# A Minibinder Against a Bacillaceae Thioredoxin Family Protein

The binder covered a largely helical surface of its target, a thioredoxin family protein from Bacillaceae, where nonpolar side chains lay among polar and charged ones.

Target sequence: MEIINDEKELSSMIKCDSRFIYFFTPMCGTCKLAHHFLTIVERLEMIPTIYTVDLNYVKSFADKWQIKSVPCLVYVHNGEVINKLYRFESVTNVYQFIENER

Starting binder, 89 residues: QSKRRRIIIMILRILEENSKDPESFLDSFAESKGLSEFVQIALDLAEAYRRGDEEAAEEAKRRLREFLSPKDQELVDRIVEAAKEVARQ

Predicted starting complex, target first:
Amino acid sequence: MEIINDEKELSSMIKCDSRFIYFFTPMCGTCKLAHHFLTIVERLEMIPTIYTVDLNYVKSFADKWQIKSVPCLVYVHNGEVINKLYRFESVTNVYQFIENER
Amino acid sequence: QSKRRRIIIMILRILEENSKDPESFLDSFAESKGLSEFVQIALDLAEAYRRGDEEAAEEAKRRLREFLSPKDQELVDRIVEAAKEVARQ
Repeated sequence: MEIINDEKELSSMIKCDSRFIYFFTPMCGTCKLAHHFLTIVERLEMIPTIYTVDLNYVKSFADKWQIKSVPCLVYVHNGEVINKLYRFESVTNVYQFIENER
Repeated sequence: QSKRRRIIIMILRILEENSKDPESFLDSFAESKGLSEFVQIALDLAEAYRRGDEEAAEEAKRRLREFLSPKDQELVDRIVEAAKEVARQ
């Protein structure tokens, strides 16, 4: 997983291709577990790079993409939000979301 | 492929159901044993059952027992059943 905490860099990176963007905040009690689920999924098979973003550094995206809470995994294609995952219930449901979108 | 995806889902559920702290168990397992190798063993087992290759099935089971720690050996039977289920599809 790669870290992006710069709004200009994030805006530039999402303009082309398909991306998985994981939003969190340091004060989020469930975000540590969600992050662990993502690291496990990455080890199961080759998946697209997941970009990890502290939402506090990119607050404009909270409004723009209607990010209602964290943790949130967003699939974006050519700058458009395609789908979002808020419920990180298990490694299985996270794996299914990534495989269904990619 | 759809068989690989199905075996992964079944394996993940088995691991999650058989641990008191499944998230910590899966994370530790992924770190130390190469989770992708584990998935490949299960897939080899499913393929052996699909084609009726008894010798390949026994070899894959042996690899599975060697891969799993002594305390996780009870999972072998569950993984074998999952592989047979995938093989029927």

On the target, one helix supplied Phe37, Ile40, Arg43 and Leu44, followed by Glu45 in a loop, and another supplied Val91, Thr92, Tyr95, Gln96 and Glu99. The binder met them with its first three helices. All structures and binding effects here were computed, and none is an experimental finding. Each round edited the current lead, the best design up to that point.

## 1. I9R+R13Y

The prediction for I9R+R13Y suggested much poorer binding. In the binder's first helix, Ile9 had rested against target Tyr95 and Gln96, while Arg13 only grazed target Thr92 and Gln96. The variant could not be placed reliably, so its contacts were unknown. A charge replacing a nonpolar contact was a plausible cause, though the tyrosine may have contributed.

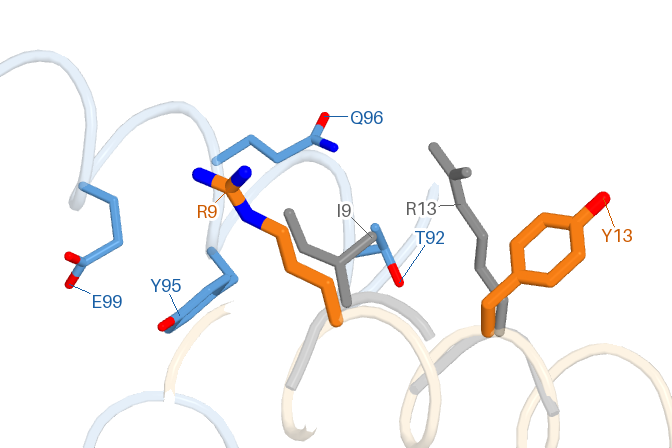
I9R+R13Y near target Thr92, Tyr95 and Gln96, with old side chains in gray, new ones in orange and target residues in blue. These views use one predicted model apiece and draw its polar contacts as dashes; the description keeps to bonds found in a majority of the models.

## 2. R5K+L35I

Relative to the current lead, R5K+L35I left the predicted association about the same. Binder Lys5 lay against target Glu99 as arginine had, and Ile35, in the third helix, kept the contact with target Leu44. Both edits conserved side-chain character, which probably explained the tie. The starting design stayed in front.

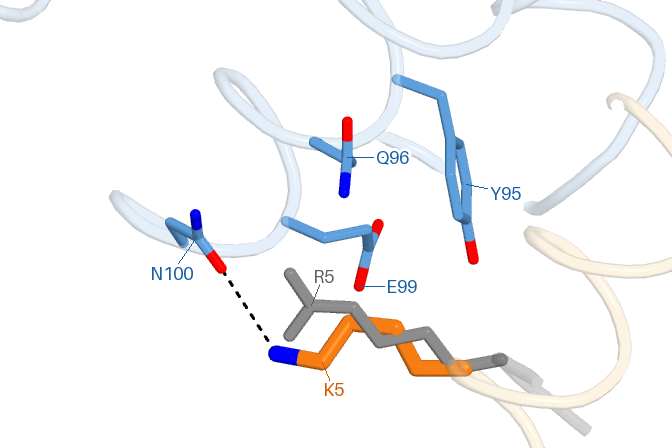
R5K beside target Tyr95, Glu99 and Asn100.

## 3. D27W

The model suggested that D27W enhanced recognition of the target. Asp27, in the binder's second helix, had hardly reached target His36 and Ile40, whereas tryptophan settled against Thr39 and Ile40. Covering more nonpolar surface than the short aspartate could was a likely benefit in this design. The variant became the current lead.

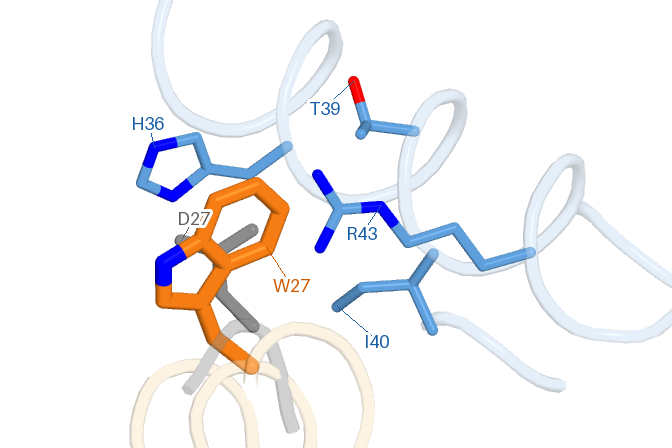
D27W beside target His36, Thr39 and Ile40.

## 4. I8Q+L12H

I8Q+L12H was instructive because it severely impaired predicted binding. Binder Ile8 and Leu12, a turn apart in the first helix, had both contacted target Leu44 and Tyr95, and Leu12 also reached Val91 and Thr92. No dependable binding arrangement emerged. Polar side chains presumably suited this greasy patch badly, since burying them strips away their hydrogen bonds to water.

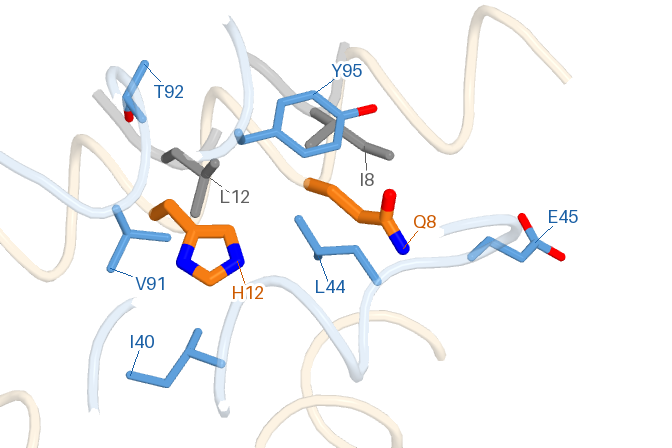
I8Q+L12H near target Leu44, Val91 and Tyr95.

## 5. L12Y+E31A

Evaluating L12Y+E31A pointed to far poorer predicted binding, with no trustworthy placement on the target. Binder Glu31 had only brushed target Arg43, so suspicion fell mainly on the loss of the well-surrounded Leu12. Tyrosine, like histidine, brought a rigid ring with a polar group, which may not have fitted between target Leu44, Val91 and Tyr95.

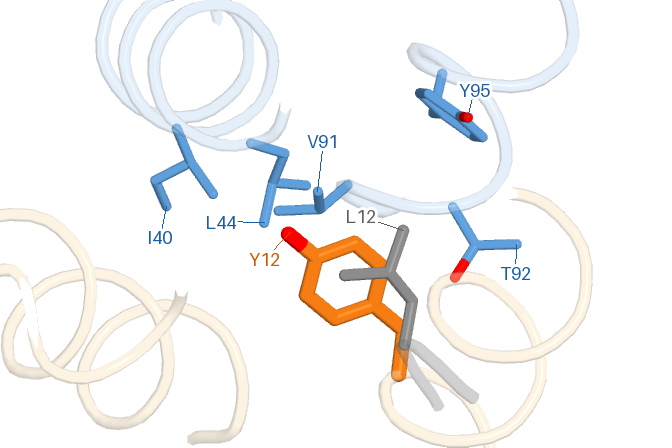
L12Y among target Leu44, Val91, Thr92 and Tyr95.

## 6. R5A+F38L

Compared with the current lead, R5A+F38L strengthened the modelled association. Binder Arg5 had by then been touching target Tyr95 and Glu99 and hydrogen bonding to Asn100; alanine kept only the Glu99 contact. Position 38, in the binder's third helix, had no lasting target contact either way. The contacts did not explain the gain, although alanine generally stabilizes helices. Both edits were carried forward.

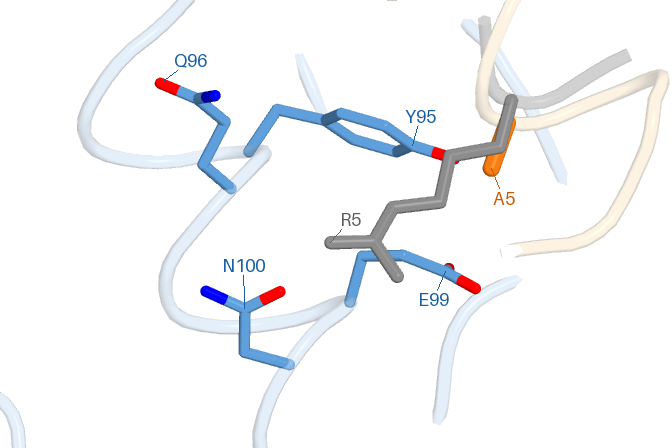
R5A beside target Tyr95, Glu99 and Asn100.

## 7. I9A

According to the model, I9A hindered recognition of the target. Binder Ala9 still touched target Gln96 but no longer reached Tyr95, and a new backbone hydrogen bond between binder Arg13 and target Thr92 did not compensate. This single edit implied that position 9 benefited from nonpolar bulk against the tyrosine ring. Ile9 was kept.

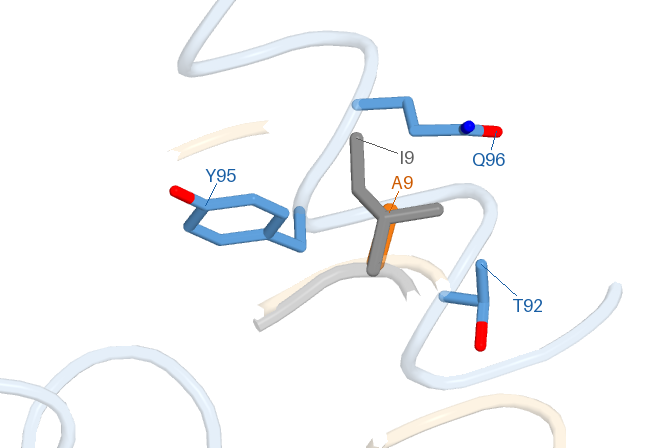
I9A beside target Tyr95 and Gln96.

## 8. R4Q+R13K+E16Y+L35D

R4Q+R13K+E16Y+L35D merited attention because it sharply impaired predicted binding and left the binder's position uncertain. Binder Arg4 had formed a salt bridge with target Glu45, Arg13 had leaned on target Thr92, and Leu35 on target Leu44. Binder Glu16 had hydrogen bonded to target Thr92 and to the backbone of Val91 and Thr92. Removing two carboxylate-based interactions and setting a charge beside a leucine could each have hurt, but the blame could not be divided.

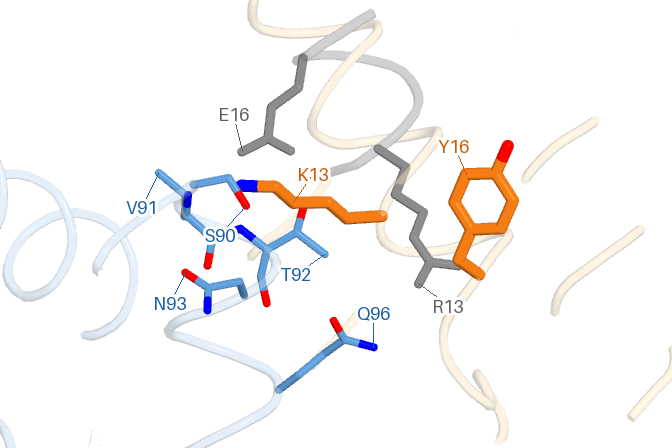
R13K+E16Y near target Val91, Thr92 and Gln96, with the variant laid onto the earlier design's pose.

## 9. E16R+A30F

The computed result for E16R+A30F indicated much poorer binding. Binder Arg16 lost the glutamate's hydrogen bonds and merely skimmed target Ser90 and Thr92. Phe30, in the binder's second helix, still contacted target Ile40 and Arg43 but lost a backbone hydrogen bond to the latter, and binder Glu23 left target Leu33. Backbone NH groups at the start of a helix favor an acceptor, so arginine, a donor, was probably a poor match near target Val91 and Thr92.

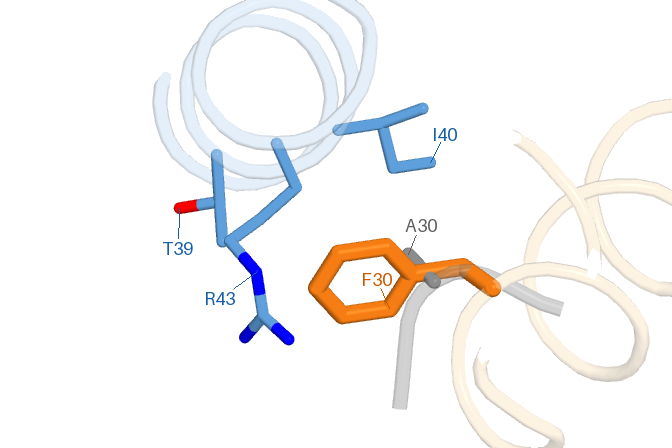
A30F beside target Thr39, Ile40 and Arg43.

## 10. S2T+R13Q+E16Q+E31A

Against the current lead, S2T+R13Q+E16Q+E31A greatly weakened the predicted association. Binder Gln16 kept a hydrogen bond to target Thr92 but lost those to the backbone, and Gln13 drew away from Thr92. Binder position 2 stayed off the target, and position 31 remained marginal. Even a similarly shaped amide seemed unable to replace the carboxylate, though E16Q was not tested alone.

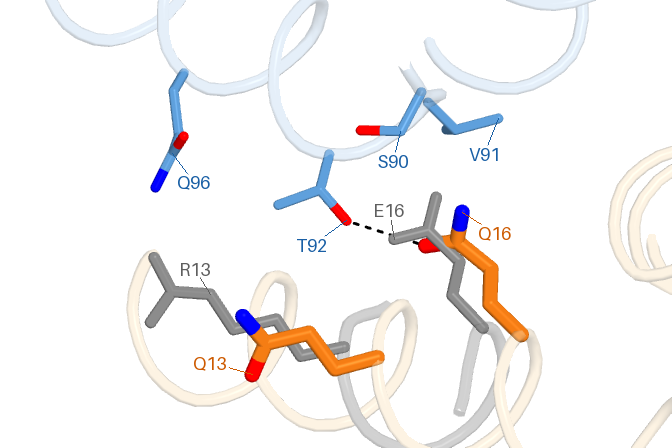
R13Q+E16Q near target Val91, Thr92 and Gln96.

## 11. A5R+W27E

The model indicated that A5R+W27E hindered recognition. Binder Arg5 touched target Tyr95 as well as Glu99. Binder Glu27 contacted and hydrogen bonded to target His36 but gave up the tryptophan's hold on Thr39 and Ile40. Either the lost packing or the return of arginine could have been responsible, and the current lead stood.

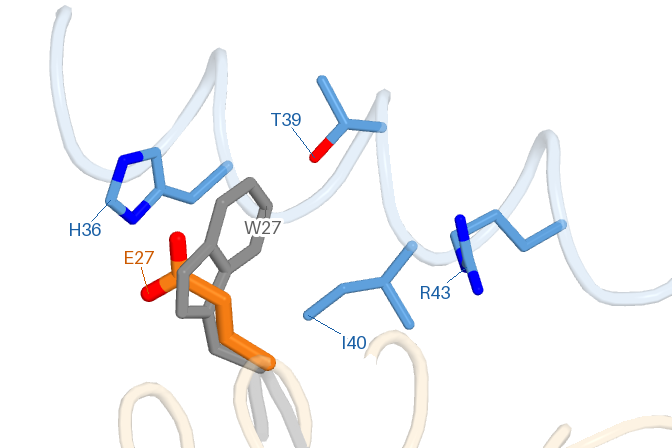
W27E beside target His36, Thr39 and Ile40.

## 12. E23Y

E23Y was worth examining because it hardly moved predicted binding. Glu23, in the binder's second helix, had lain against target Leu33 and Phe37. Tyrosine kept both, added His36 and Ile40, and hydrogen bonded to His36. The extra contacts brought no clear benefit, for reasons the structure did not reveal, and Glu23 stayed.

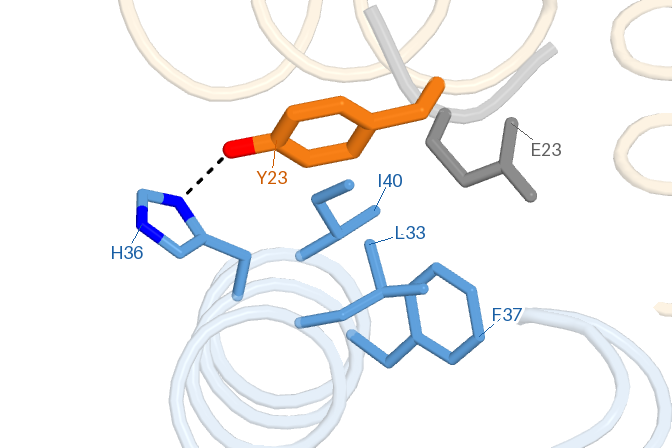
E23Y among target Leu33, His36, Phe37 and Ile40.

## 13. W27E+L35F

Modelling W27E+L35F suggested better binding. Binder Glu27 scarcely reached target His36, while Phe35 took over the contact with target Leu44. Binder Arg13 gained a hydrogen bond to target Gln96, and binder Ala30 reached Leu44. Binder Ile8, Leu12 and Glu23 lost target Leu44, Val91 and Leu33, respectively.

Tryptophan was evidently dispensable here. Since W27E had also appeared in round 11, its partner edit seemed to matter, and the larger ring may have covered target Leu44 better. Both edits entered the current lead.

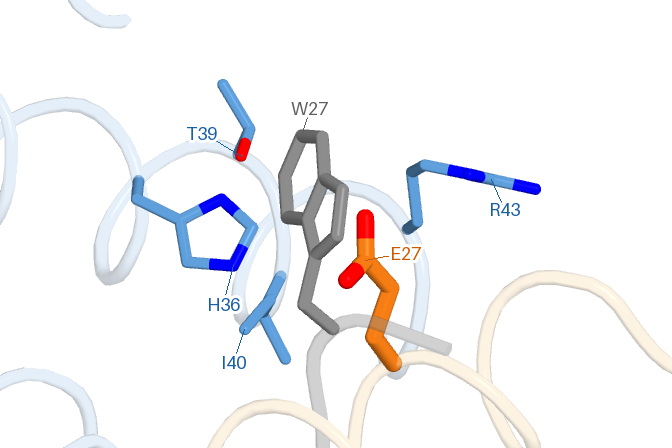
W27E near target His36, Ile40 and Arg43.

## 14. Q1M+I7V+L26I+A30L

Relative to the current lead, Q1M+I7V+L26I+A30L strengthened the computed association. Binder Met1 traded a hydrogen bond to target Asn100 for packing against Glu99, and position 7 remained off the interface. Binder Ile26 kept target Val91, and Leu30 kept target Arg43 and Leu44. Binder Leu12 regained target Val91, and Glu27 reached target Ile40. A snugger nonpolar fit was a reasonable reading, but no edit could be credited separately. All four were retained.

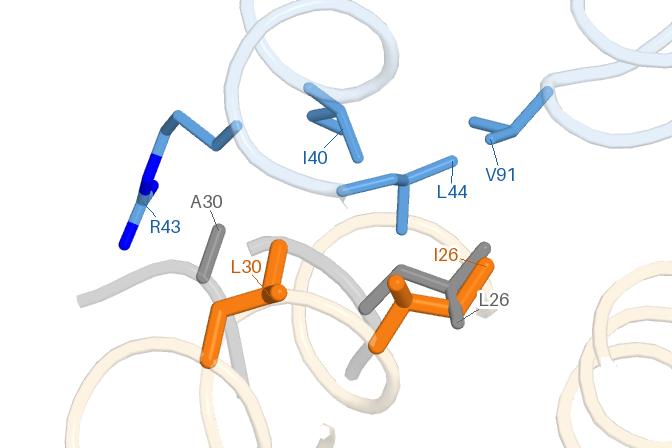
L26I+A30L near target Ile40, Arg43, Leu44 and Val91.

## 15. V80I

The model suggested that V80I had little effect on recognition. Position 80, in the binder's fifth helix, made no persistent target contact as either residue. A conservative change away from the interface probably had little to influence, and Val80 remained.

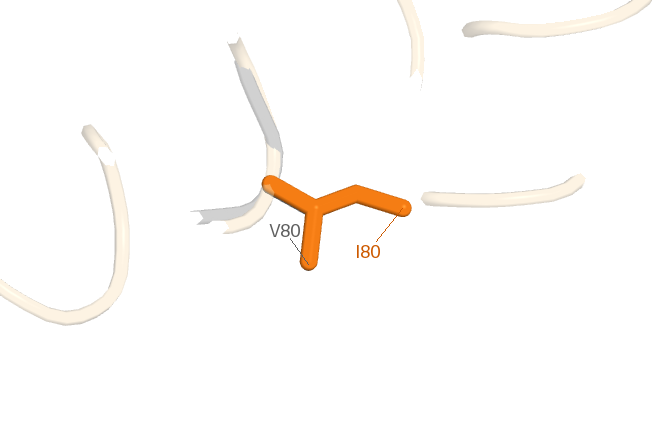
V80I, with no target residue close enough to be drawn.

## 16. E23Y+E31N

E23Y+E31N deserved a look because it impaired predicted binding. Binder Glu23 had contacted target His36, Phe37 and Ile40; tyrosine kept only Phe37 and reached Val91, which binder Ile26 lost. Binder Asn31 hydrogen bonded to target Arg43, which glutamate had only grazed. The ring may have displaced Ile26, but E23Y had been neutral in an earlier lead, so the charge lost at position 31 might also have mattered. Neither edit was kept.

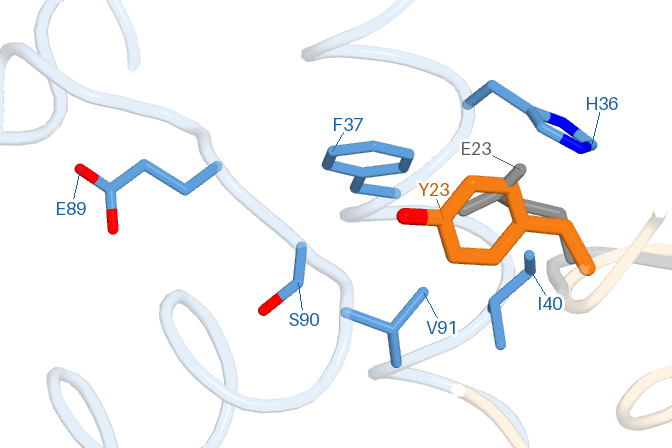
E23Y near target His36, Phe37, Ile40 and Val91.

## What the predictions favored

The best design came from round 14 and carried Q1M+R5A+I7V+L26I+D27E+A30L+L35F+F38L. It had a confidently modelled interface and was predicted to bind far better than the start.

Final binder: MSKRARVIIMILRILEENSKDPESFIESFLESKGFSELVQIALDLAEAYRRGDEEAAEEAKRRLREFLSPKDQELVDRIVEAAKEVARQ

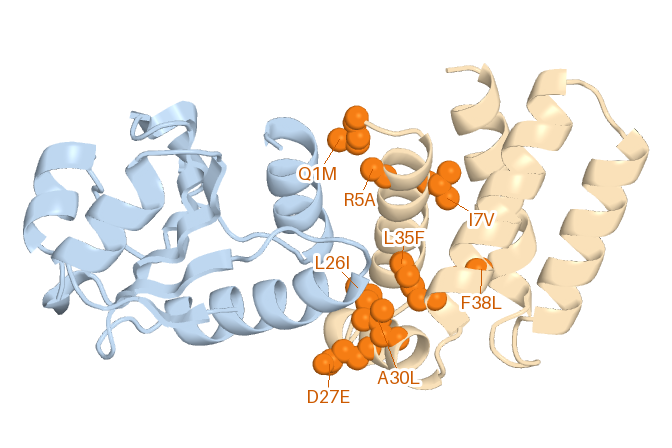
The final complex, with the target pale blue, the binder pale orange and side chains that differ from the start as orange spheres.

The predictions favored a nonpolar center: binder Ile8, Ile9 and Leu12 against target Tyr95, with Leu12 also reaching Leu44 and Val91. Binder Ile26 covered target Val91, and Leu30 and Phe35 covered target Leu44.

Around that center, they favored a carboxylate at binder position 16 for target Val91 and Thr92. The best design also paired binder Arg4 with target Glu45, Glu27 with target Arg43, and Arg13 with target Gln96, and did well with a small alanine at position 5.

The changes to avoid were shrinking binder Ile9, putting polar or charged groups at binder positions 8, 9, 12 or 35, and replacing Glu16, although only the first was tested alone. Tyrosine at binder position 23 offered no predicted advantage, even when it touched more of the target.